# A nanobody against probable glutathione peroxidase 8: a case study in interface design

The target is probable glutathione peroxidase 8 from Pentapetalae, possibly one domain of the full protein. The binder is a nanobody, a single antibody domain that reaches its target mainly through three loops, CDR1 to CDR3. Both chains are numbered sequentially from their first residue.

Target sequence: MATKEPESVYELSIEDAKGNNLALSQYKDKVLLIVNVASKCGMTNSNYTELNELYNRYKDKGLEILAFPCNQFGDEEPGTNDQITDFVCTRFKSEFPIFNKIEVNGENASPLYKFLKKGKWGIFGDDIQWNFAKFLVDKNGQAVQRYYPTTSPLTLEHDIKNLLNIS

Starting nanobody: QVQLQESGGGLVQPGGSLRLSCAASGSISNILFMGWYRQTPGNQRELVATIFSPGSTNYADSLKGRFTISRENAENTVYLQMNSLKPEDTAIYYCKYDIPRGPTYGDSYWGQGTQVTVSS

Co-folded model of the target and the binder:
Amino acid sequence: MATKEPESVYELSIEDAKGNNLALSQYKDKVLLIVNVASKCGMTNSNYTELNELYNRYKDKGLEILAFPCNQFGDEEPGTNDQITDFVCTRFKSEFPIFNKIEVNGENASPLYKFLKKGKWGIFGDDIQWNFAKFLVDKNGQAVQRYYPTTSPLTLEHDIKNLLNIS
Amino acid sequence: QVQLQESGGGLVQPGGSLRLSCAASGSISNILFMGWYRQTPGNQRELVATIFSPGSTNYADSLKGRFTISRENAENTVYLQMNSLKPEDTAIYYCKYDIPRGPTYGDSYWGQGTQVTVSS
Repeated sequence: MATKEPESVYELSIEDAKGNNLALSQYKDKVLLIVNVASKCGMTNSNYTELNELYNRYKDKGLEILAFPCNQFGDEEPGTNDQITDFVCTRFKSEFPIFNKIEVNGENASPLYKFLKKGKWGIFGDDIQWNFAKFLVDKNGQAVQRYYPTTSPLTLEHDIKNLLNIS
Repeated sequence: QVQLQESGGGLVQPGGSLRLSCAASGSISNILFMGWYRQTPGNQRELVATIFSPGSTNYADSLKGRFTISRENAENTVYLQMNSLKPEDTAIYYCKYDIPRGPTYGDSYWGQGTQVTVSS
């Protein structure tokens, strides 16, 4: 089997919460903050609060936040996509997209997460450790930074502003 | 200056048990993640079991119930208890620690590996 490795995130597709296939090339020229999320994690409230703050500050400046529910860590995202979306919209009033539930590690990991874990320089290659791991993707579709699950979203602000080329 | 040393590997009969240890030495301040991985010739390393701080565990589905990961907080040591061993568990077992020095990923440390051979 000959499998061509993607050269950018824009060669990949993902599923929205309704199961529709979406090409990531629709986010060309945006800075992407990509996060695996969970509704029942001890870090859920703080992460969603700060992700919403980042989105409010930078959505009109070219930031997009892509959230992927994942149940691989402590079974902390057990609900259906509808339940997850309803929870996030009701509890946190989040305006950034929540996508279809995926796996991020293992044989059935999403092609997106296989790409992200490699990163631009091939150095991100280790498994996702827990809920709320964070990746930044630059305007060329390259994964240029990875953060630990325990890194708060607002800690990323300096790097986001640099990638957006704003001061 | 973090060094990881695995121990406890060896030859064991099918149905037997082994306990692997991985001790971290050096400048240790905050261990976020500890894990065991294994590799057979010609294959990529695969996840066996992990602990995310403060103590949440995760296992490869096929190994759940036979293998148990645990940690000794005071000694920065992670263990893998392997029970009901089968020939297909034969592999080199590696430990990995993530010990962040800042907010960005990149402070991962791997051991040299320990051979586990399950054979009659």

Every structure and every change in binding described here is computed by a model from predicted interfaces; none is measured.

In the starting model, CDR3 does most of the work. It runs beside the target's strand at Gln145 to Tyr147 and the loop that follows, up to Thr151. Binder Tyr105 is central: it hydrogen-bonds to target Asp126, lies against Gln129, Arg146 and Tyr148, and pairs backbone to backbone with Arg146. Binder Lys96 forms a salt bridge with Asp126, and Pro103 reaches Thr151 and Thr155. From CDR1, Leu32 meets Tyr148 and Thr150, while Phe33 meets Gln129. From CDR2, Phe52 covers Met43, Gln129, Trp130 and Pro149. Each trial edits the best design so far, called the reference.

Trial 1. The edits are leucine 32 to phenylalanine, phenylalanine 33 to aspartate, and proline 100 to threonine. In the reference, Leu32 rests on target Tyr148 and Thr150, Phe33 on Gln129, and Pro100 on Tyr148. The combination is predicted to be severely damaging, so the reference stays. The model cannot place the variant with confidence, leaving no new contacts to read. One likely factor is Asp33, which puts a charge where an aromatic ring had been.

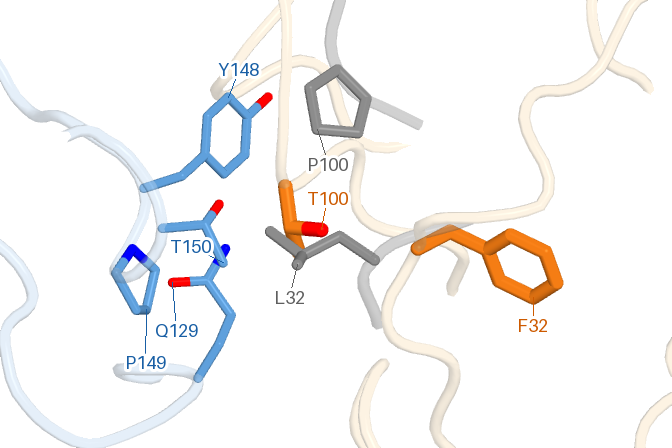
Phenylalanine 32 and threonine 100 (orange) over the old leucine and proline (gray), near target Tyr148 and Thr150 (blue). Only one of the repeated predictions is pictured each time, with dashes for its possible hydrogen bonds; the discussion ignores those that don't recur across predictions.

Trial 2. Phenylalanine 52 becomes leucine, proline 100 becomes glycine, and tyrosine 105 becomes arginine. Phe52 covers four target residues, including Trp130 and Pro149; Pro100 touches Tyr148; Tyr105 holds Asp126 and Arg146. The modelled interaction gets much weaker, and the reference is kept. No dependable placement emerges. Arginine could attract Asp126, but it also brings a positive charge close to target Arg146, a plausible part of the problem.

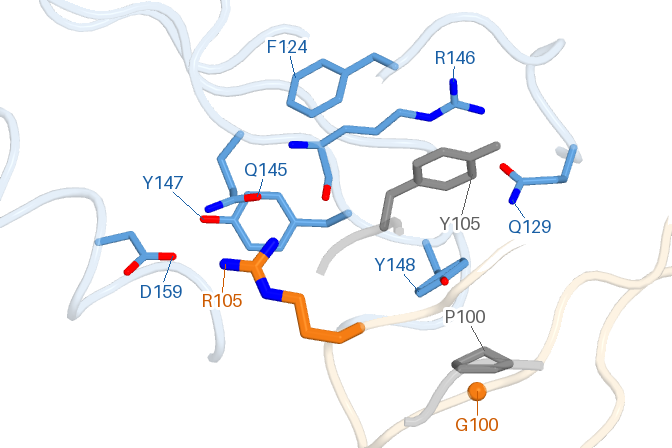
Arginine 105 and glycine 100, laid onto the reference's pose, with target Arg146 and Tyr148 nearby.

Trial 3. This set is serine 56 to threonine, threonine 57 to isoleucine, and tyrosine 105 to histidine. Ser56 sits against target Trp130, which Thr57 only grazes, while Tyr105 makes its contacts with Asp126, Gln129, Arg146 and Tyr148. The result is a large predicted loss, and the edits are dropped. The contacts of the new residues cannot be resolved. Histidine keeps some polarity but is smaller than tyrosine and lacks its phenol, which may matter here.

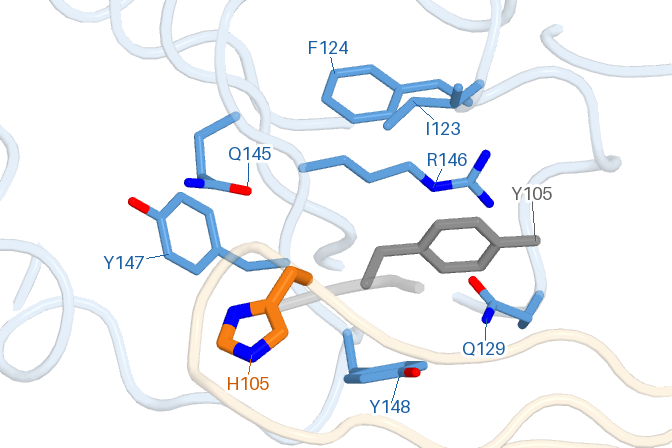
Histidine 105 in place of tyrosine, laid onto the reference's pose beside target Gln129, Arg146 and Tyr148.

Trial 4. Threonine 57 is changed to valine and proline 103 to threonine. Thr57 has only a glancing contact with target Trp130. Pro103 lies on Thr151 and Thr155, and its backbone hydrogen-bonds to Thr151. Together the edits are predicted to be strongly damaging; the reference is unchanged. Again the model settles on no reliable arrangement. Threonine lacks proline's rigid ring, so a less firmly shaped CDR3 is one possible cause.

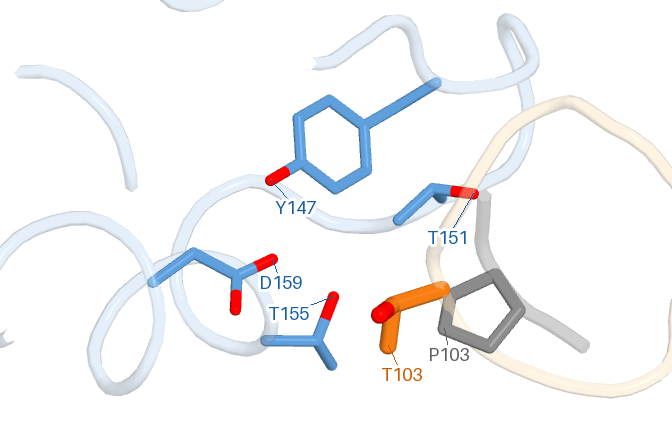
Proline 103 to threonine, beside target Thr151 and Thr155.

Trial 5. Here phenylalanine 52 goes to tyrosine, proline 103 to leucine, and tyrosine 105 to phenylalanine. The old residues cover, in turn, the Trp130 and Pro149 region, the Thr151 and Thr155 region, and the Asp126 to Tyr148 region of the target. The modelled interaction weakens greatly, and nothing is carried forward. No trustworthy contacts remain to compare. Phe105 keeps the ring but has no hydroxyl, so its side chain cannot hydrogen-bond to Asp126; that loss may contribute.

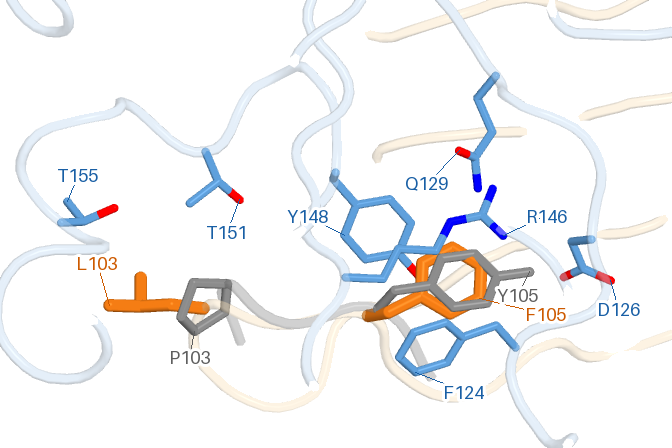
Phenylalanine 105 and leucine 103, with target Asp126, Arg146, Thr151 and Thr155.

Trial 6. The edits are threonine 57 to leucine and glycine 106 to phenylalanine. Thr57 grazes target Trp130, and the backbone of Gly106 hydrogen-bonds to Tyr148. The pair is predicted to be very damaging, and the reference stands. This time a changed pose can be read. Phe106 gains contact with Arg146, Tyr147 and Tyr148, and Phe33 and Phe52 move onto Tyr148, but Pro100 loses Tyr148 and Pro103 loses Thr151. A bulky ring where glycine had no side chain probably helps displace the loop.

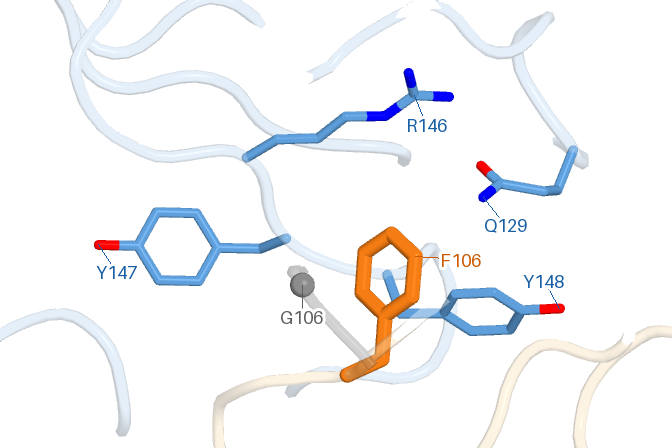
Glycine 106 to phenylalanine, with the old binder laid onto the new pose, near target Arg146, Tyr147 and Tyr148.

Trial 7. Leucine 32 becomes tryptophan, phenylalanine 52 becomes histidine, and tyrosine 105 becomes phenylalanine. Leu32 touches target Tyr148 and Thr150, Phe52 spans Trp130 and its neighbours, and Tyr105 hydrogen-bonds to Asp126. The model predicts a much weaker interaction, so the reference does not move. The variant has no confident placement. The hydroxyl missing at position 105 is again a candidate cause, though the three edits cannot be separated.

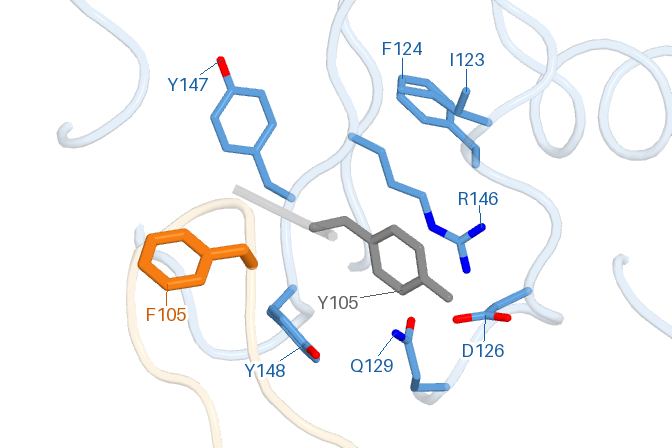
Tyrosine 105 to phenylalanine, facing target Asp126, Gln129, Arg146 and Tyr148.

Trial 8. Three CDR3 edits come together: lysine 96 to tyrosine, proline 103 to leucine, and glycine 106 to leucine. Lys96 has its salt bridge with target Asp126, Pro103 its contacts with Thr151 and Thr155, and Gly106 its backbone bond to Tyr148. The outcome is a steep predicted decline, and the edits are set aside. Their new contacts are too uncertain to describe. Tyr96 cannot replace the positive charge opposite Asp126, one likely cost among several.

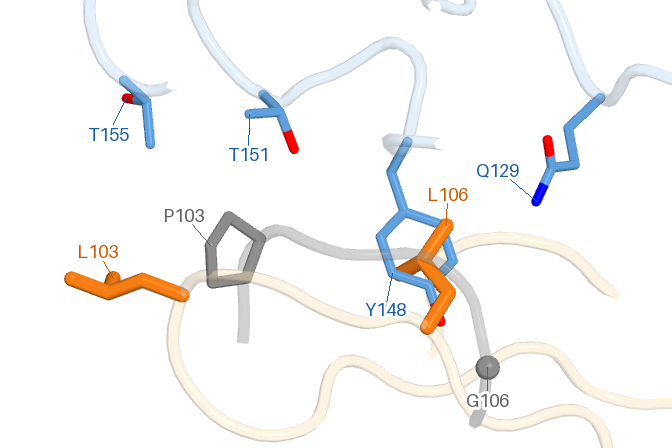
Leucines 103 and 106, laid onto the reference's pose, near target Tyr148, Thr151 and Thr155.

Trial 9. The set is proline 100 to arginine, tyrosine 105 to leucine, and glycine 106 to leucine. All three old residues meet target Tyr148, and Tyr105 also engages Asp126, Gln129 and Arg146. Predicted binding falls sharply; the reference remains. No clear pose replaces the old one. Leu105 offers neither an aromatic ring nor a hydrogen-bonding group, which fits the loss without proving its source.

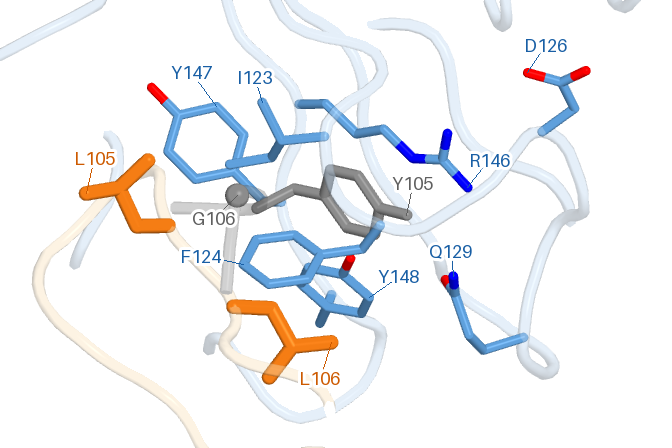
Leucines 105 and 106, beside target Asp126, Arg146 and Tyr148.

Trial 10. Phenylalanine 52 is replaced by serine, threonine 104 by histidine, and aspartate 107 by phenylalanine. Phe52 covers the target around Trp130, Thr104 rests on Gln145 and Tyr147, and the backbone of Asp107 hydrogen-bonds to Tyr148. The change is predicted to be highly damaging, and the reference is retained. The model gives no firm placement. Ser52 is small and polar, so it probably covers Trp130 poorly.

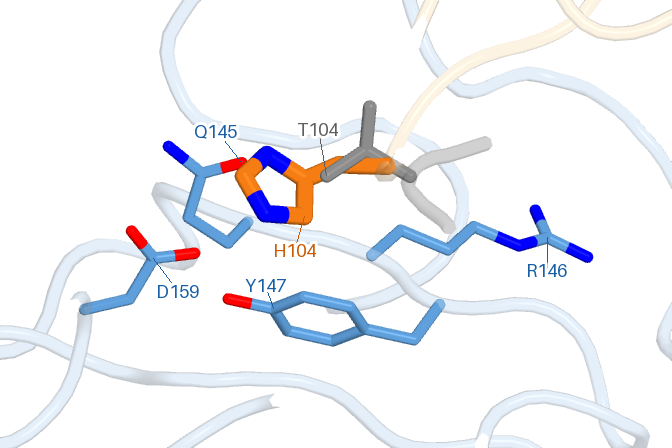
Threonine 104 to histidine, near target Gln145 and Tyr147.

Trial 11. The edits are asparagine 58 to serine and serine 108 to phenylalanine. Asn58 only skims target Gln72, and Ser108 only skims Asp126. The modelled interaction gets stronger, and this design becomes the reference. Ser58 now hydrogen-bonds to the backbone of Gln72 and rests on Phe73, while Phe108 lightly meets Phe124 and Tyr148. Phe33 adds Trp130 and Pro149, although Phe52 gives up Pro149 and Asp61 comes near the like-charged Glu103. The firmer contacts of Ser58 are a plausible source of the gain.

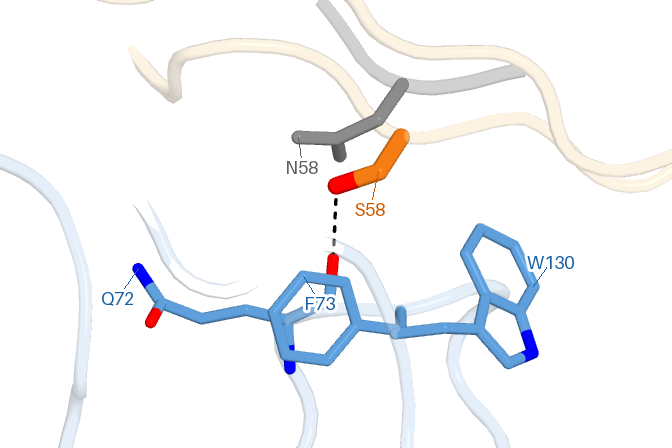
Asparagine 58 to serine, close to target Gln72 and Phe73.

Trial 12. Phenylalanine 33 goes to lysine and aspartate 107 to methionine. In the new reference, Phe33 lies against target Gln129, Trp130 and Pro149, and Asp107 keeps its backbone bond to Tyr148. The pair is predicted to be severely damaging, so the trial 11 design stays. No contacts can be assigned with confidence. Lysine carries a charge into a site where an aromatic ring had met Trp130 and Pro149, a likely mismatch.

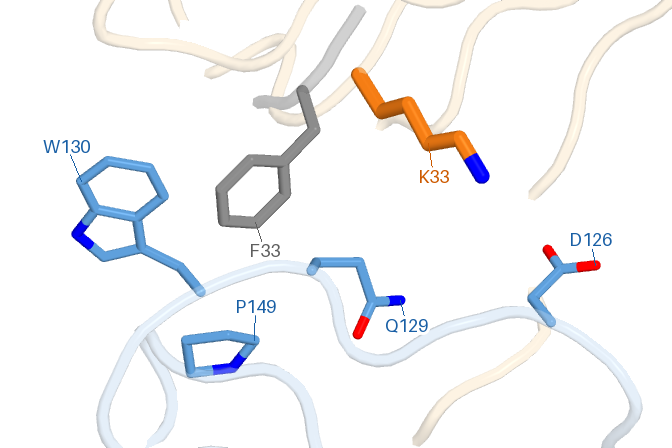
Phenylalanine 33 to lysine, facing target Gln129, Trp130 and Pro149.

Trial 13. This trial combines leucine 32 to isoleucine, aspartate 98 to glutamate, and proline 100 to valine. All three old residues touch target Tyr148, and Leu32 also touches Thr150. Despite the modest chemistry of the edits, the interaction is predicted to become far weaker, and the reference holds. With no settled pose, the contacts do not explain why. The loss of proline's ring at position 100 is only one possibility.

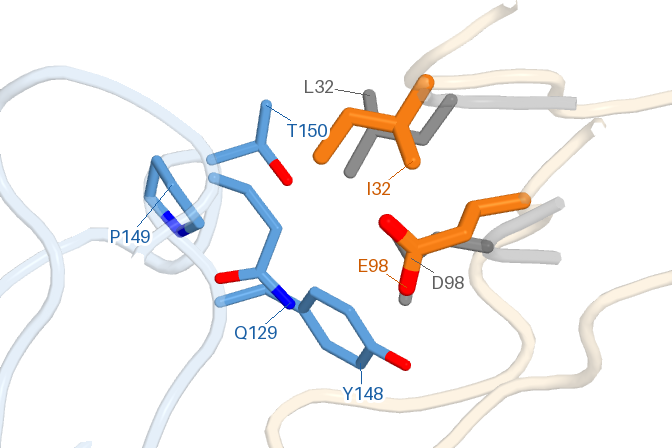
Glutamate 98 and isoleucine 32, around target Tyr148 and Thr150.

Trial 14. Phenylalanine 52 becomes glycine and phenylalanine 108 becomes histidine. Phe52 now rests on target Trp130 and Thr150, and Phe108 lightly meets Phe124 and Tyr148. The modelled interaction is plainly weaker, and the edits are not kept. Gly52 makes no lasting contact, His108 only brushes Asp126, and Tyr105 loses Gln129, though Ser58 gains Trp130. Glycine has no side chain with which to cover Trp130, a probable part of the loss.

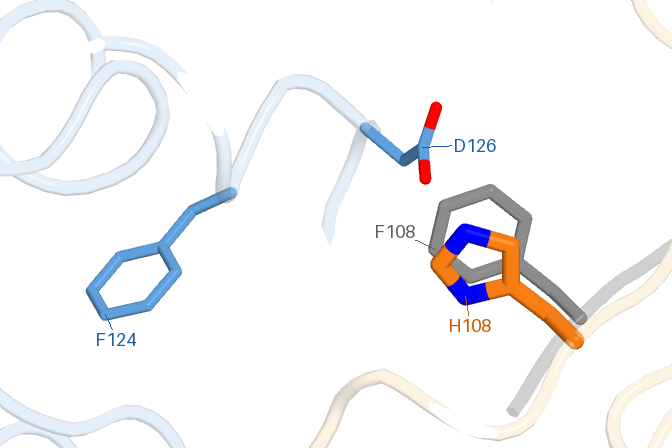
Phenylalanine 108 to histidine, near target Phe124 and Asp126.

Trial 15. The edits are phenylalanine 52 to tyrosine and threonine 57 to alanine. Phe52 touches target Trp130 and Thr150; Thr57 grazes Gly74 and Trp130. The pair is predicted to be tolerated, with binding about level, and the reference is not replaced. Tyr52 keeps Thr150 but leaves Trp130, which Ser58 now meets. Ala57 is as lightly placed as before, and Lys64 loses its salt bridge with Asp75. Gains and losses may roughly cancel.

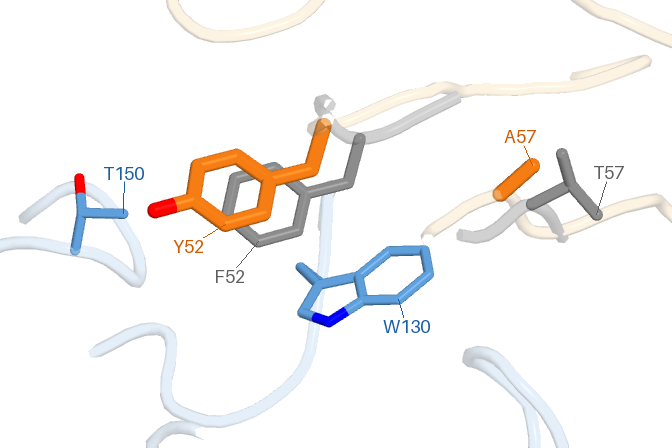
Tyrosine 52 and alanine 57, near target Trp130 and Thr150.

Trial 16. Phenylalanine 52 is changed to methionine, threonine 57 to leucine, and threonine 104 to isoleucine. Phe52 covers target Trp130 and Thr150, Thr57 grazes Gly74 and Trp130, and Thr104 rests on Gln145 and Tyr147. The combination is predicted to be advantageous and becomes the reference. Met52 keeps Trp130, and Ile104 keeps both its neighbours. Elsewhere, the backbone of Leu47 hydrogen-bonds to Asp127, Asp98 hydrogen-bonds to Tyr148, and Ser58 reaches Trp130, while Tyr105 loses Gln129. The added nonpolar surface of Ile104 may help, but no single edit can be credited.

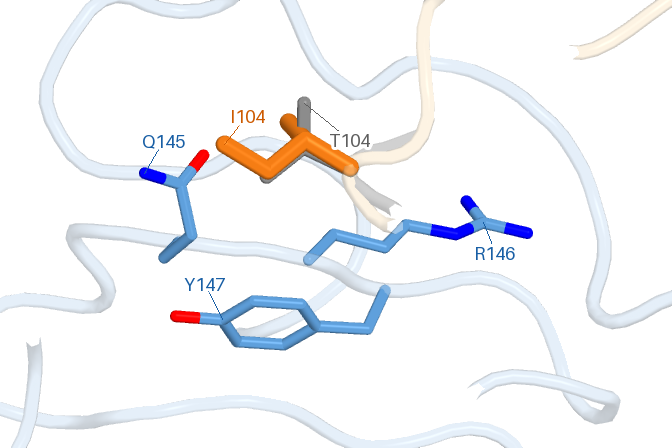
Threonine 104 to isoleucine, against target Gln145 and Tyr147.

Trial 17. The edits are methionine 52 to tyrosine, tyrosine 59 to aspartate, and proline 103 to leucine. Met52 rests on target Trp130, Tyr59 grazes Gln72, and Pro103 meets Thr151 and Thr155 while pairing backbone to backbone with Tyr148. The result is a very large predicted weakening, and the trial 16 design remains the reference. Tyr52 shifts to Thr150, Asp59 grazes Trp130, and Leu103 keeps both threonines but loses the pairing with Tyr148. These changes do not fully explain so large a drop.

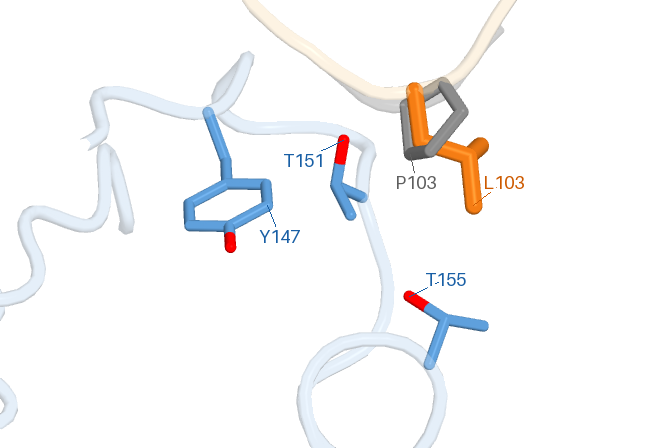
Proline 103 to leucine, beside target Tyr147, Thr151 and Thr155.

The best design overall is therefore that of trial 16, which is predicted to bind better than the start. It carries five edits: Met52, Leu57, Ser58, Ile104 and Phe108.

Final nanobody: QVQLQESGGGLVQPGGSLRLSCAASGSISNILFMGWYRQTPGNQRELVATIMSPGSLSYADSLKGRFTISRENAENTVYLQMNSLKPEDTAIYYCKYDIPRGPIYGDFYWGQGTQVTVSS

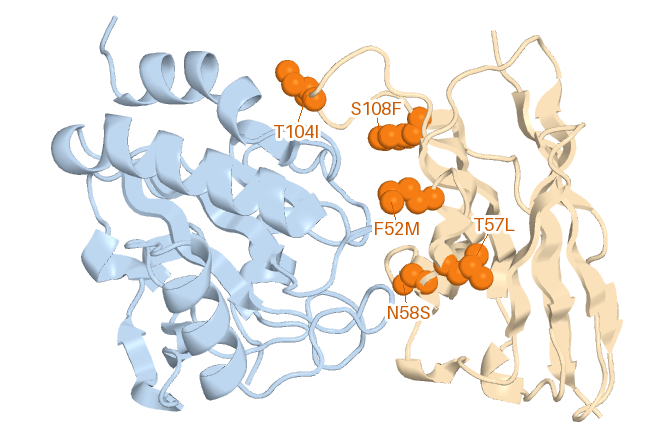
The whole final complex, with the target pale blue, the binder pale orange, and the side chains that differ from the start shown as orange spheres.

What this target wants from a binder, as far as the predictions show, is a well-shaped CDR3 along residues 145 to 151, supported by CDR1 and CDR2 around Trp130. At position 105 they favor tyrosine, whose ring and hydroxyl serve Asp126, Arg146 and Tyr148 together; arginine, histidine, phenylalanine and leucine all appear in failed combinations. They also favor keeping Lys96 opposite Asp126, glycine at 106, and proline at 100 and 103. Position 33 suits an aromatic side chain rather than a charged one. At 52, a sizeable nonpolar side chain that covers Trp130 looks best; methionine belongs to the best design, while tyrosine gives mixed results. Small, polar Ser58 suits the Gln72 backbone, and Ile104 suits Gln145 and Tyr147. Position 57 touches little, and its effect depends on its companions. The things to avoid are bulk at 106, lost charge at 96, and new charge at 33. Because every trial combines edits, these remain preferences drawn from patterns, not proven effects of single residues.